Q: The target is a DUF5615 domain-containing protein from Acidobacteriota: MRLLLDECVPKRLKQELLGHETKTVQDMGWAGITNGALLRLADGQFDALLTVDQGIEYQQNLSGLRIGVVVMRAPSNDVDDLRPLLPDVEQALAQVRPGEIAHV

The starting nanobody, numbered sequentially along its chain, is: QVQLVESGGGLVQAGDSLRLACAASGIDASRYWMGWFRQAPGKEREYIARISRNGRSTYYADSVKGRYTISRDNAKNTAYLQMNSLKPEDTANYYCAAQRIVISGLSEENVDYWGQGTQVTVSS

Co-folded model of the target and the binder:
């Protein structure tokens, strides 16, 4: 699927998500924009956003969007803390529907 | 072999309290969101409460909000549901559930493990 990695997600995780067409917010030139603007830009171009921002559920109304969101809940944003969640991320990507938020 | 074993159910009077426990074995419960569902006779199963892995985030259905409290003790591999001010409408079979993934929208689709259930009966 077309997967977007949010700004705070370590770029090194791209190499561990090889079953997807994975881009970062930095690759797209979208660094520093708000979650609302990011979701609007990504909708239609990406199938899912992968993020560490646990507040996105409370900040954004996703109804009507085609993009799904997967939130990683790890002790830190360090790649070694995020890597163990990747099997659950893959399951969430397979199950999340348009406009839904999954937490892993 | 993974098991979730509920306990603490029984027959009580309206206005009473009960505390349900869900003891997990075969998994490390601290890696799971823990939840409680209930099913009254002739009704669909209702998702009533869930608690995040570290215990800091909770959710409650409107039907139980303010009366029920979900908690967990990861050292004991156990989740709890404190039920206060019980009403006859709370009569149901109560199920513990464990989920590695929680999706917005209240759904059973992502439950990895279910308990066998414990009956709570509230008489008037």
């Amino acid at each position: 699927m077309r997967l977007l990695l949010d700004e705070c997600v370590p770029k090194r995780l791209k190499q561990e998500l090889l079953g997807h067409e994975t881009k970062t917010v930095q690759d797209m030139g979208w660094a520093g924009i708000t979650n609302g603007a990011l979701l609007r830009l990504a909708d239609g171009q990406f199938d899912a956003l992968l993020t560490v921002d646990q507040g996105i559920e409370y900040q954004q109304n996703l109804s009507g969007l085609r993009i799904g969101v997967v939130v990683m809940r790890a002790p830190s944003n360090d790649v070694d803390d995020l890597r163990p969640l990747l099997p659950d991320v893959e399951q969430a990507l397979a199950q999340v529907r348009p406009g839904e938020i999954a937490h892993v | 072999q993974v098991q979730l074993v509920e306990s603490g159910g029984g027959l009580v009077q309206a206005g009473d309290s009960l505390r349900l426990a869900c003891a997990a074995s075969g998994i490390d419960a601290s890696r799971y969101w823990m939840g409680w569902f209930r099913q009254a006779p002739g009704k669909e199963r209702e998702y009533i409460a869930r608690i995040s892995r570290n215990g800091r985030s909770t959710y409650y259905a409107d039907s139980v909000k303010g009366r029920y409290t979900i908690s967990r003790d990861n050292a004991k591999n156990t989740a709890y549901l404190q039920m206060n001010s019980l009403k006859p409408e709370d009569t149901a079979n109560y199920y513990c559930a464990a989920q590695r993934i929680v999706i917005s929208g209240l759904s059973e689709e992502n439950v990895d493990y279910w308990g066998q259930g414990t009956q709570v009966t509230v008489s008037s």

A: All structures and changes in binding discussed here are predictions rather than measurements.

Q: The first candidate combines R53→E and I101→E. Binder R53, in CDR2, hydrogen-bonds to the backbone of target R73 and V104. Binder I101, in CDR3, rests against target D88, Q91, A92 and V104. Should this count as a gain-of-binding variant?

A: No, it is predicted to lose binding. No reliable pose emerges, though a carboxylate at position 101 plausibly suits neither acidic target D88 nor its nonpolar neighbours.

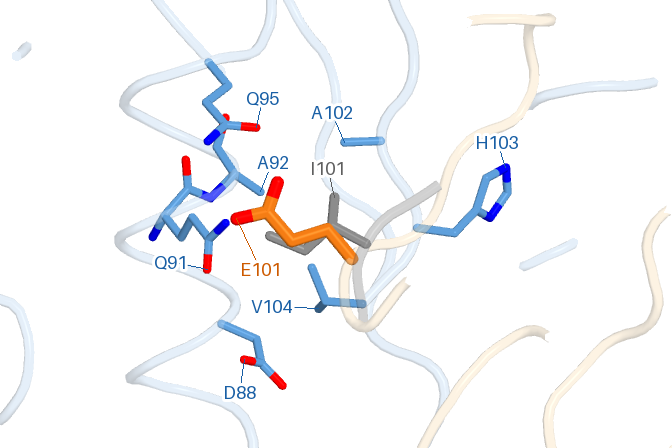
I101→E overlaid on the parent pose, with the old side chain gray, the new one orange, and target residues including D88, A92 and V104 blue. Only one of the repeated predictions is pictured each time, with dashes for its possible hydrogen bonds; the description keeps to bonds found in a majority of the models.

Q: Next come R53→D and S104→R. Binder R53 bonds to the target backbone, and S104, in CDR3, pairs backbone to backbone with target I101. What is the predicted consequence?

A: Decline. The binder cannot be placed with confidence, so contacts cannot show which edit is responsible.

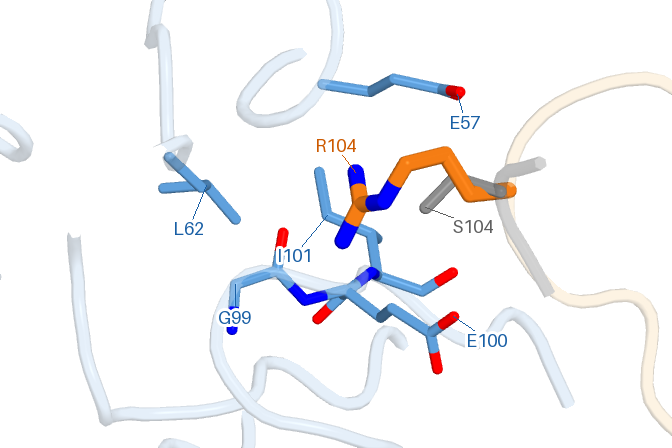
S104→R overlaid on the parent pose, near target E57, E100 and I101.

Q: Would V102→A with S104→D be affinity-maturing? The old residues pair through their backbones with target H103 and I101, respectively.

A: No, predicted affinity erodes, and the binding geometry is uncertain. Alanine and aspartate are poor strand formers, so they may loosen this strand-like pairing.

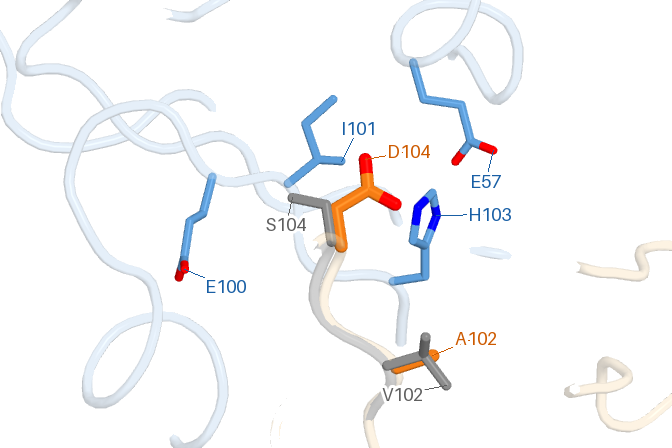
S104→D and V102→A, with target E57, I101 and H103.

Q: Binder L106 and S107, in CDR3, have no stable contact with the target. True or false: L106→R with S107→P makes a weaker binder.

A: False, it is predicted to bind far more strongly, and becomes the parent sequence. R106 forms a salt bridge with target E100, hydrogen-bonds to the backbone of target Q95, and lies against target R97 despite their shared charge. Binder R50 and S104 gain hydrogen bonds to target H103 and E57, respectively, while S104 loses one to target I101. The arginine looks like a new anchor, but P107, which makes no lasting contact, may help by stiffening the loop.

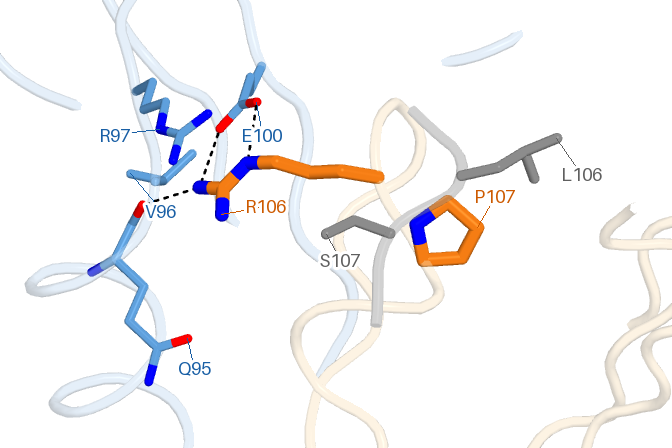
L106→R and S107→P, with target Q95, R97 and E100.

Q: Binder W33, in CDR1, lies against target R73, H103 and V104, and binder I101 against target D88, Q91, A92 and V104. Does W33→Y with I101→Y weaken the interaction?

A: No, the modelled interaction is essentially unaffected, and the parent sequence stays. Y33 adds hydrogen bonds to target R73 and V104, while Y101 keeps its predecessor's packing except with target D88. Contacts lost by binder R50, I103 and N110 may offset the gains.

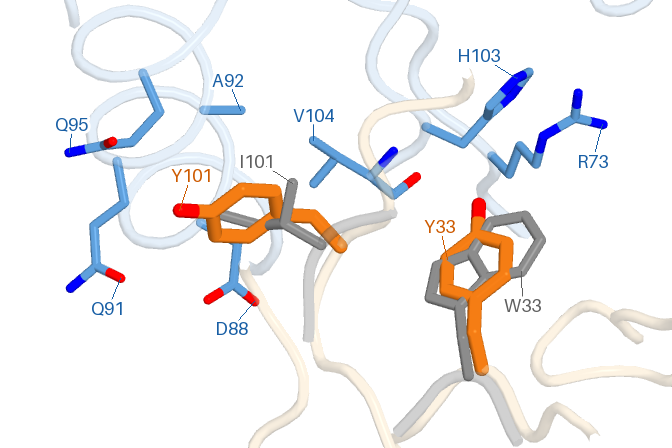
I101→Y and W33→Y, with target R73, Q91, H103 and V104.

Q: Now I101→Y, at that same patch, comes with S104→E. Binder S104 hydrogen-bonds to target E57 and H103 and pairs with target I101. Would dropping this candidate mean missing a better binder?

A: Yes, it is predicted to bind better, and becomes the parent sequence. Y101 covers target Q91, A92 and V104. E104 keeps the backbone pairing and the bond to target H103, and now packs against target I101 and H103. That extra reach may outweigh its closeness to acidic target E57, although neither edit is tested alone.

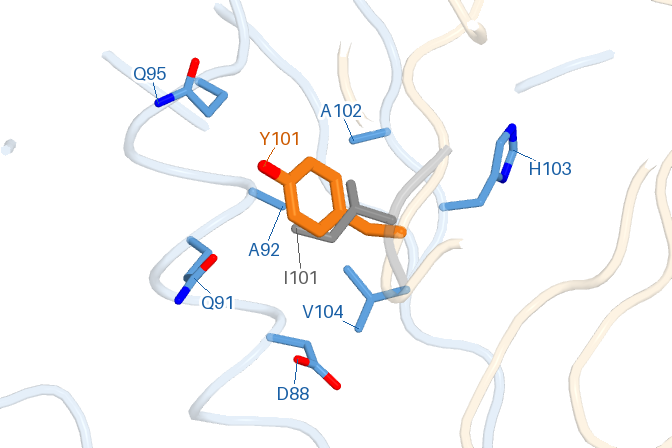
I101→Y, with target D88, Q91, A92 and V104.

Q: Is W33→Y with R106→N a gain-of-binding variant? Binder W33 touches target R73, H103 and V104, while R106 engages target Q95, R97 and E100.

A: No, it loses a great deal of predicted binding. Y33 retains the packing, but N106 only grazes target R97 and E100, and binder R53 loses a salt bridge to target D88. Since Y33 is tolerated in an earlier candidate, removing R106 is the likelier cause.

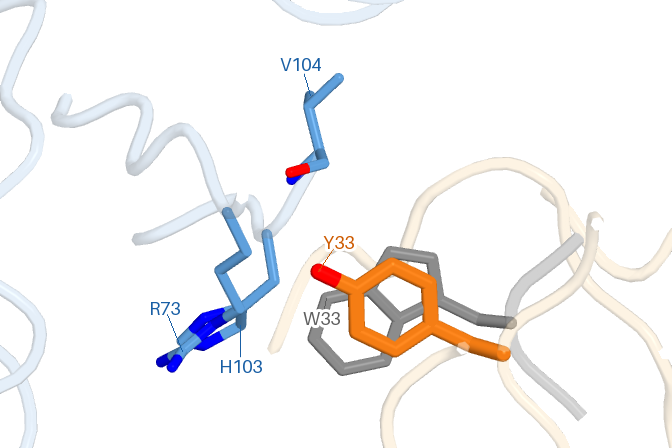
W33→Y, with target R73, H103 and V104.

Q: W33→R with R106→N replaces the same two residues, with the same contacts at stake. What verdict describes the prediction?

A: Decline, and a large one. There is no dependable pose to inspect, but asparagine cannot form a salt bridge with target E100, and R33 might repel target R73.

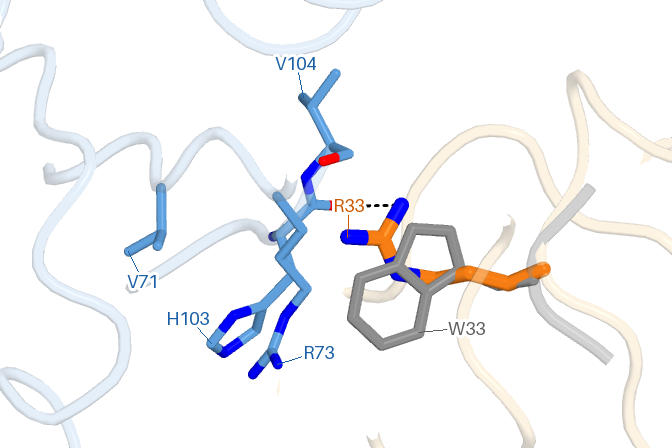
W33→R, with target V71, R73, H103 and V104.

Q: Would E104→K with R106→E mature affinity? Binder E104 contacts target I101 and H103, and R106 pairs with target E100.

A: No, computed affinity erodes sharply. The complex is not confidently resolved, but E106 would presumably turn attraction to target E100 into repulsion. The lysine's share is unknown.

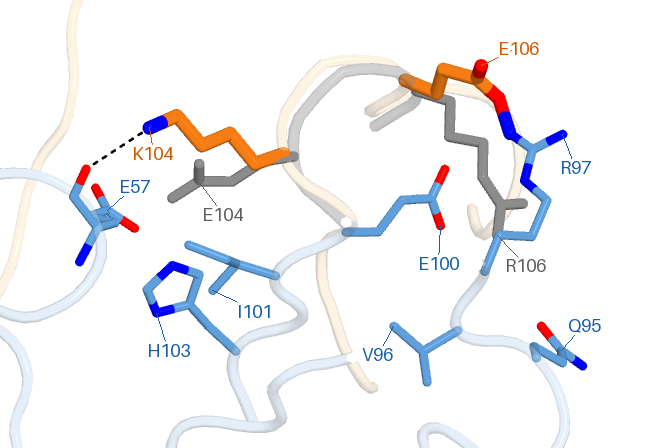
E104→K and R106→E, with target E57, R97, E100 and H103.

Q: Binder R100, in CDR3, forms a salt bridge with target D88, and Y101 covers target Q91, A92 and V104. True or false: R100→N with Y101→G weakens binding.

A: True, predicted binding becomes much weaker. Both new residues merely brush the target. Losing a charge pair and a broad packing surface together probably outweighs a regained hydrogen bond from binder N110 to target Q95.

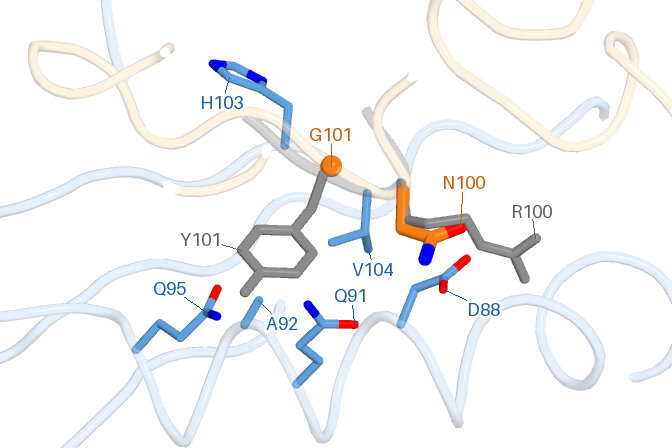
Y101→G and R100→N, with target D88, Q91, A92 and V104.

Q: Does Y101→I with R106→G weaken the interaction? The tyrosine sits on target Q91, A92 and V104, and the arginine reaches target Q95, R97 and E100.

A: Yes, it greatly weakens the modelled interaction. The restored isoleucine touches the same three residues, whereas G106 holds on to nothing. That again suggests the missing arginine is the main cost.

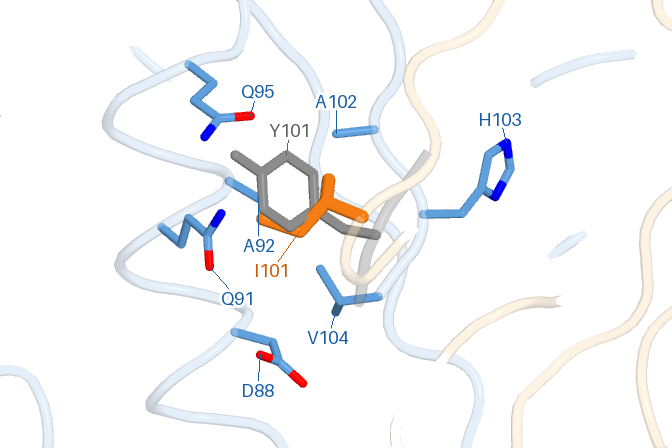
Y101→I, with target Q91, A92 and V104.

Q: Take R100→D with V102→H. Binder R100 pairs with target D88, and the V102 backbone bonds to that of target H103. Would skipping this mean missing a better binder?

A: No, drop it; expected binding declines steeply. No trustworthy pose results. Aspartate facing target D88 is a plausible problem, though the histidine could also disturb the backbone pairing.

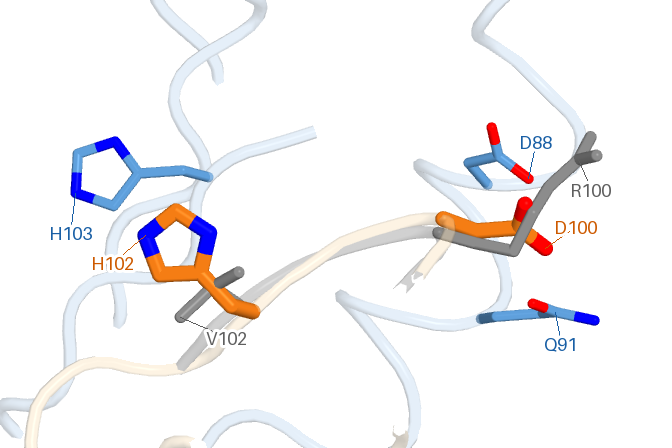
R100→D and V102→H, with target D88, Q91 and H103.

Q: Binder N54, in CDR2, just grazes target P75, and N110, in CDR3, has no persistent contact in this parent. Does N54→D with N110→T gain binding?

A: Yes, it gains predicted binding, and both edits enter the parent sequence. D54 lightly touches target R73, T110 makes no stable contact, and binder S57 now rests against target R73. A negative charge near that arginine may help, but these sparse contacts do not fully explain the gain.

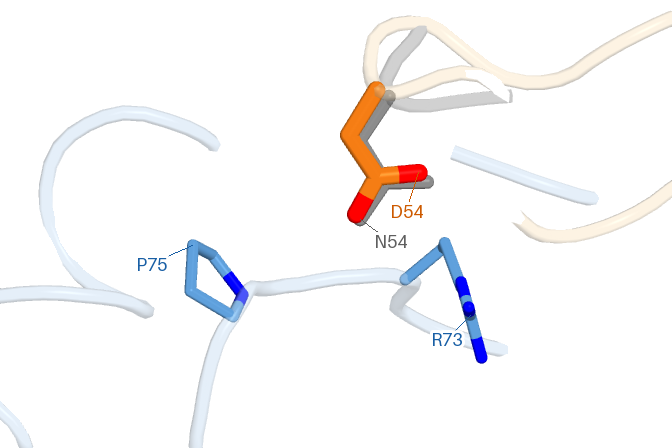
N54→D, with target R73 and P75.

Q: Binder R53 now forms a salt bridge with target D88, while Y101 covers target Q91, A92 and V104. What is predicted for R53→Y with Y101→K?

A: Decline, by a wide margin. Y53 lies against target R73 and V104. K101 hydrogen-bonds to target Q91 and Q95 but leaves target V104. The new contacts apparently cannot replace the salt bridge and the ring at position 101.

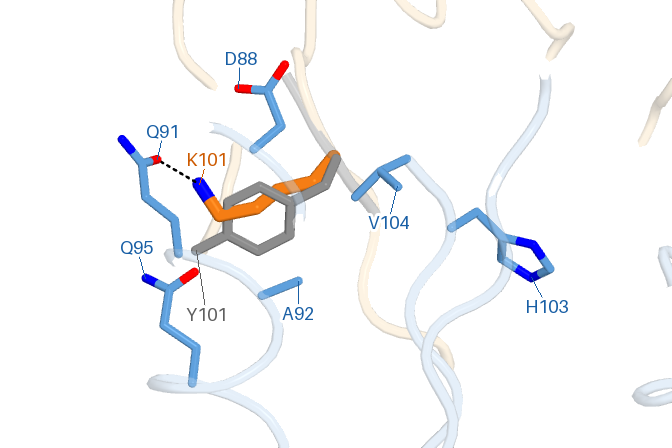
Y101→K, with target Q91, A92, Q95 and V104.

Q: Is S52→G with R106→Y affinity-maturing? Binder S52, in CDR2, skims target R73, and R106 engages target Q95, R97 and E100.

A: No, predicted affinity falls substantially. G52 has no lasting contact. Y106 preserves the packing and the bond to target Q95, and adds one to target R97, but lacks the salt bridge. Charge therefore seems important here, although glycine may also loosen CDR2.

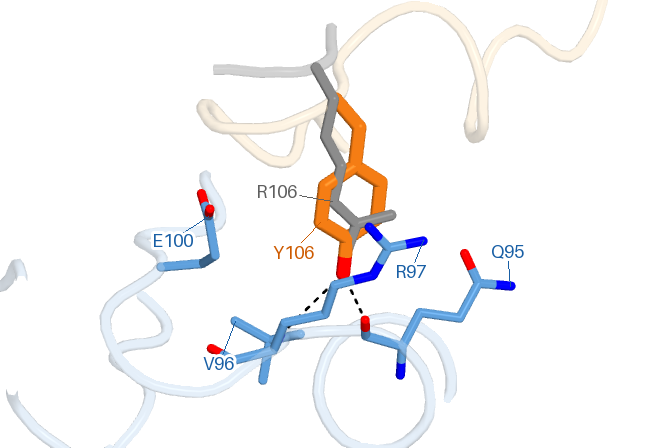
R106→Y, with target Q95, R97 and E100.

Q: Binder R100 pairs with target D88, and E104 lies across target I101 and H103. True or false: R100→D with E104→T gives a weaker binder.

A: True, it is computed to be weaker. D100 places a like charge beside target D88, and T104 keeps the backbone pairing but loses target H103. Either could hurt, while a restored salt bridge from binder R50 to target E57 may soften the loss.

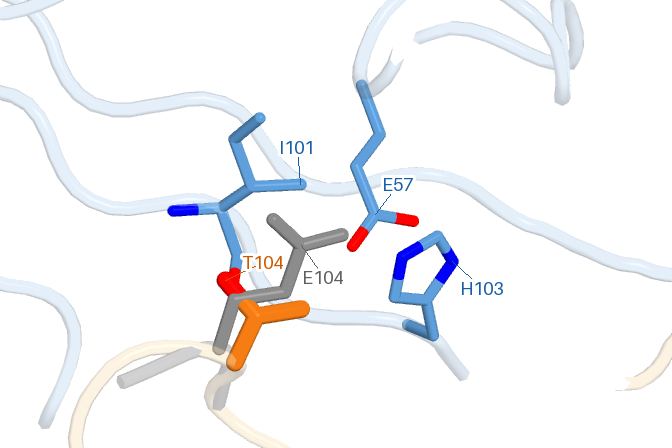
E104→T, with target E57, I101 and H103.

Q: Does R100→N with I103→V weaken the interaction? Binder R100 has its salt bridge to target D88, and I103, in CDR3, touches target Q95 and E100.

A: Yes, the predicted interaction weakens greatly. N100 still touches target D88 but offers no charge, and the shorter V103 no longer reaches target Q95. Both losses may contribute.

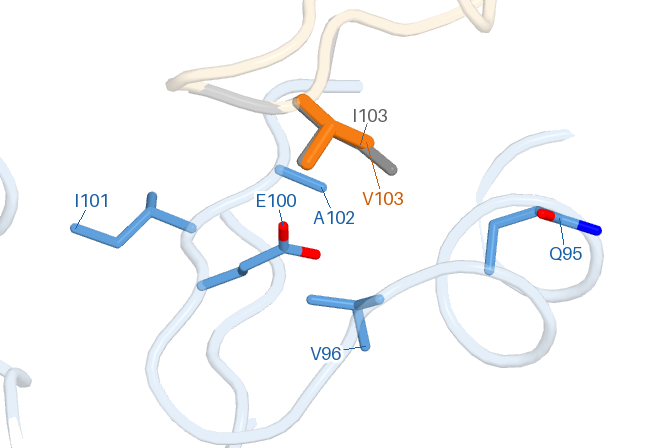
I103→V, with target Q95, E100 and A102.

Q: In CDR2, binder D54 brushes target R73, and R56 puts a positive charge near it. Would setting aside D54→E with R56→V mean missing a better binder?

A: No, it is expected to bind about the same, so the parent sequence stays. Neither new residue keeps contact with the target. Perhaps a lost attraction cancels a lost repulsion, or both are minor.

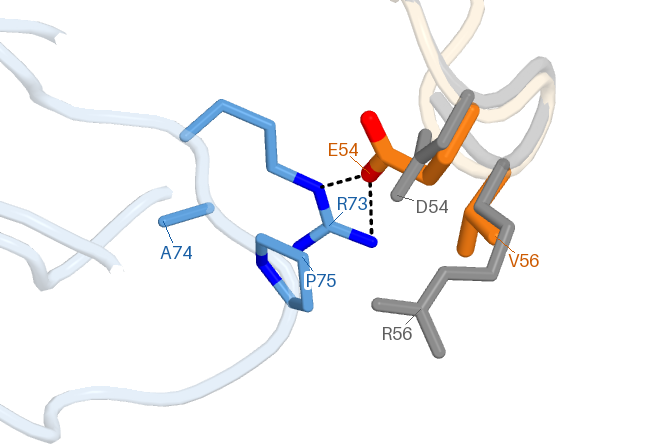
D54→E and R56→V, with target R73, A74 and P75.

Q: Which design comes out best overall?

A: The one carrying N54→D, I101→Y, S104→E, L106→R, S107→P and N110→T, predicted to bind far better than the start: QVQLVESGGGLVQAGDSLRLACAASGIDASRYWMGWFRQAPGKEREYIARISRDGRSTYYADSVKGRYTISRDNAKNTAYLQMNSLKPEDTANYYCAAQRYVIEGRPEETVDYWGQGTQVTVSS

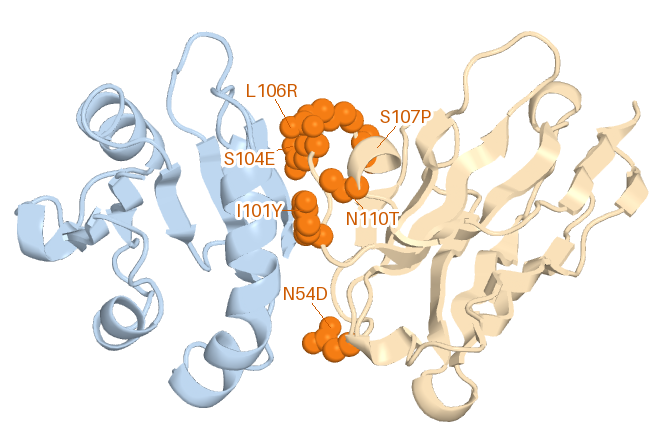
The whole final complex, with the target pale blue, the binder pale orange, and side chains that differ from the start as orange spheres.

Q: What does this target want from a binder?

A: The predictions favor a CDR3 whose backbone at positions 102 and 104 pairs with the target strand at H103 and I101. Two binder arginines flank that pairing, R100 facing target D88 and R106 facing target E100. Between them, the favored side chains are a bulky tyrosine or isoleucine at 101, valine at 102, isoleucine at 103, and a glutamate at 104 long enough to pack against target H103. Outside CDR3, they favor an aromatic residue at binder position 33 and arginine at 53.

Because the edits come in pairs, individual roles remain inferences. Still, every candidate that replaces binder R53, R100 or R106 loses predicted binding. The predictions argue against neutralizing or reversing those charges, and against glycine or a charged side chain at binder position 101.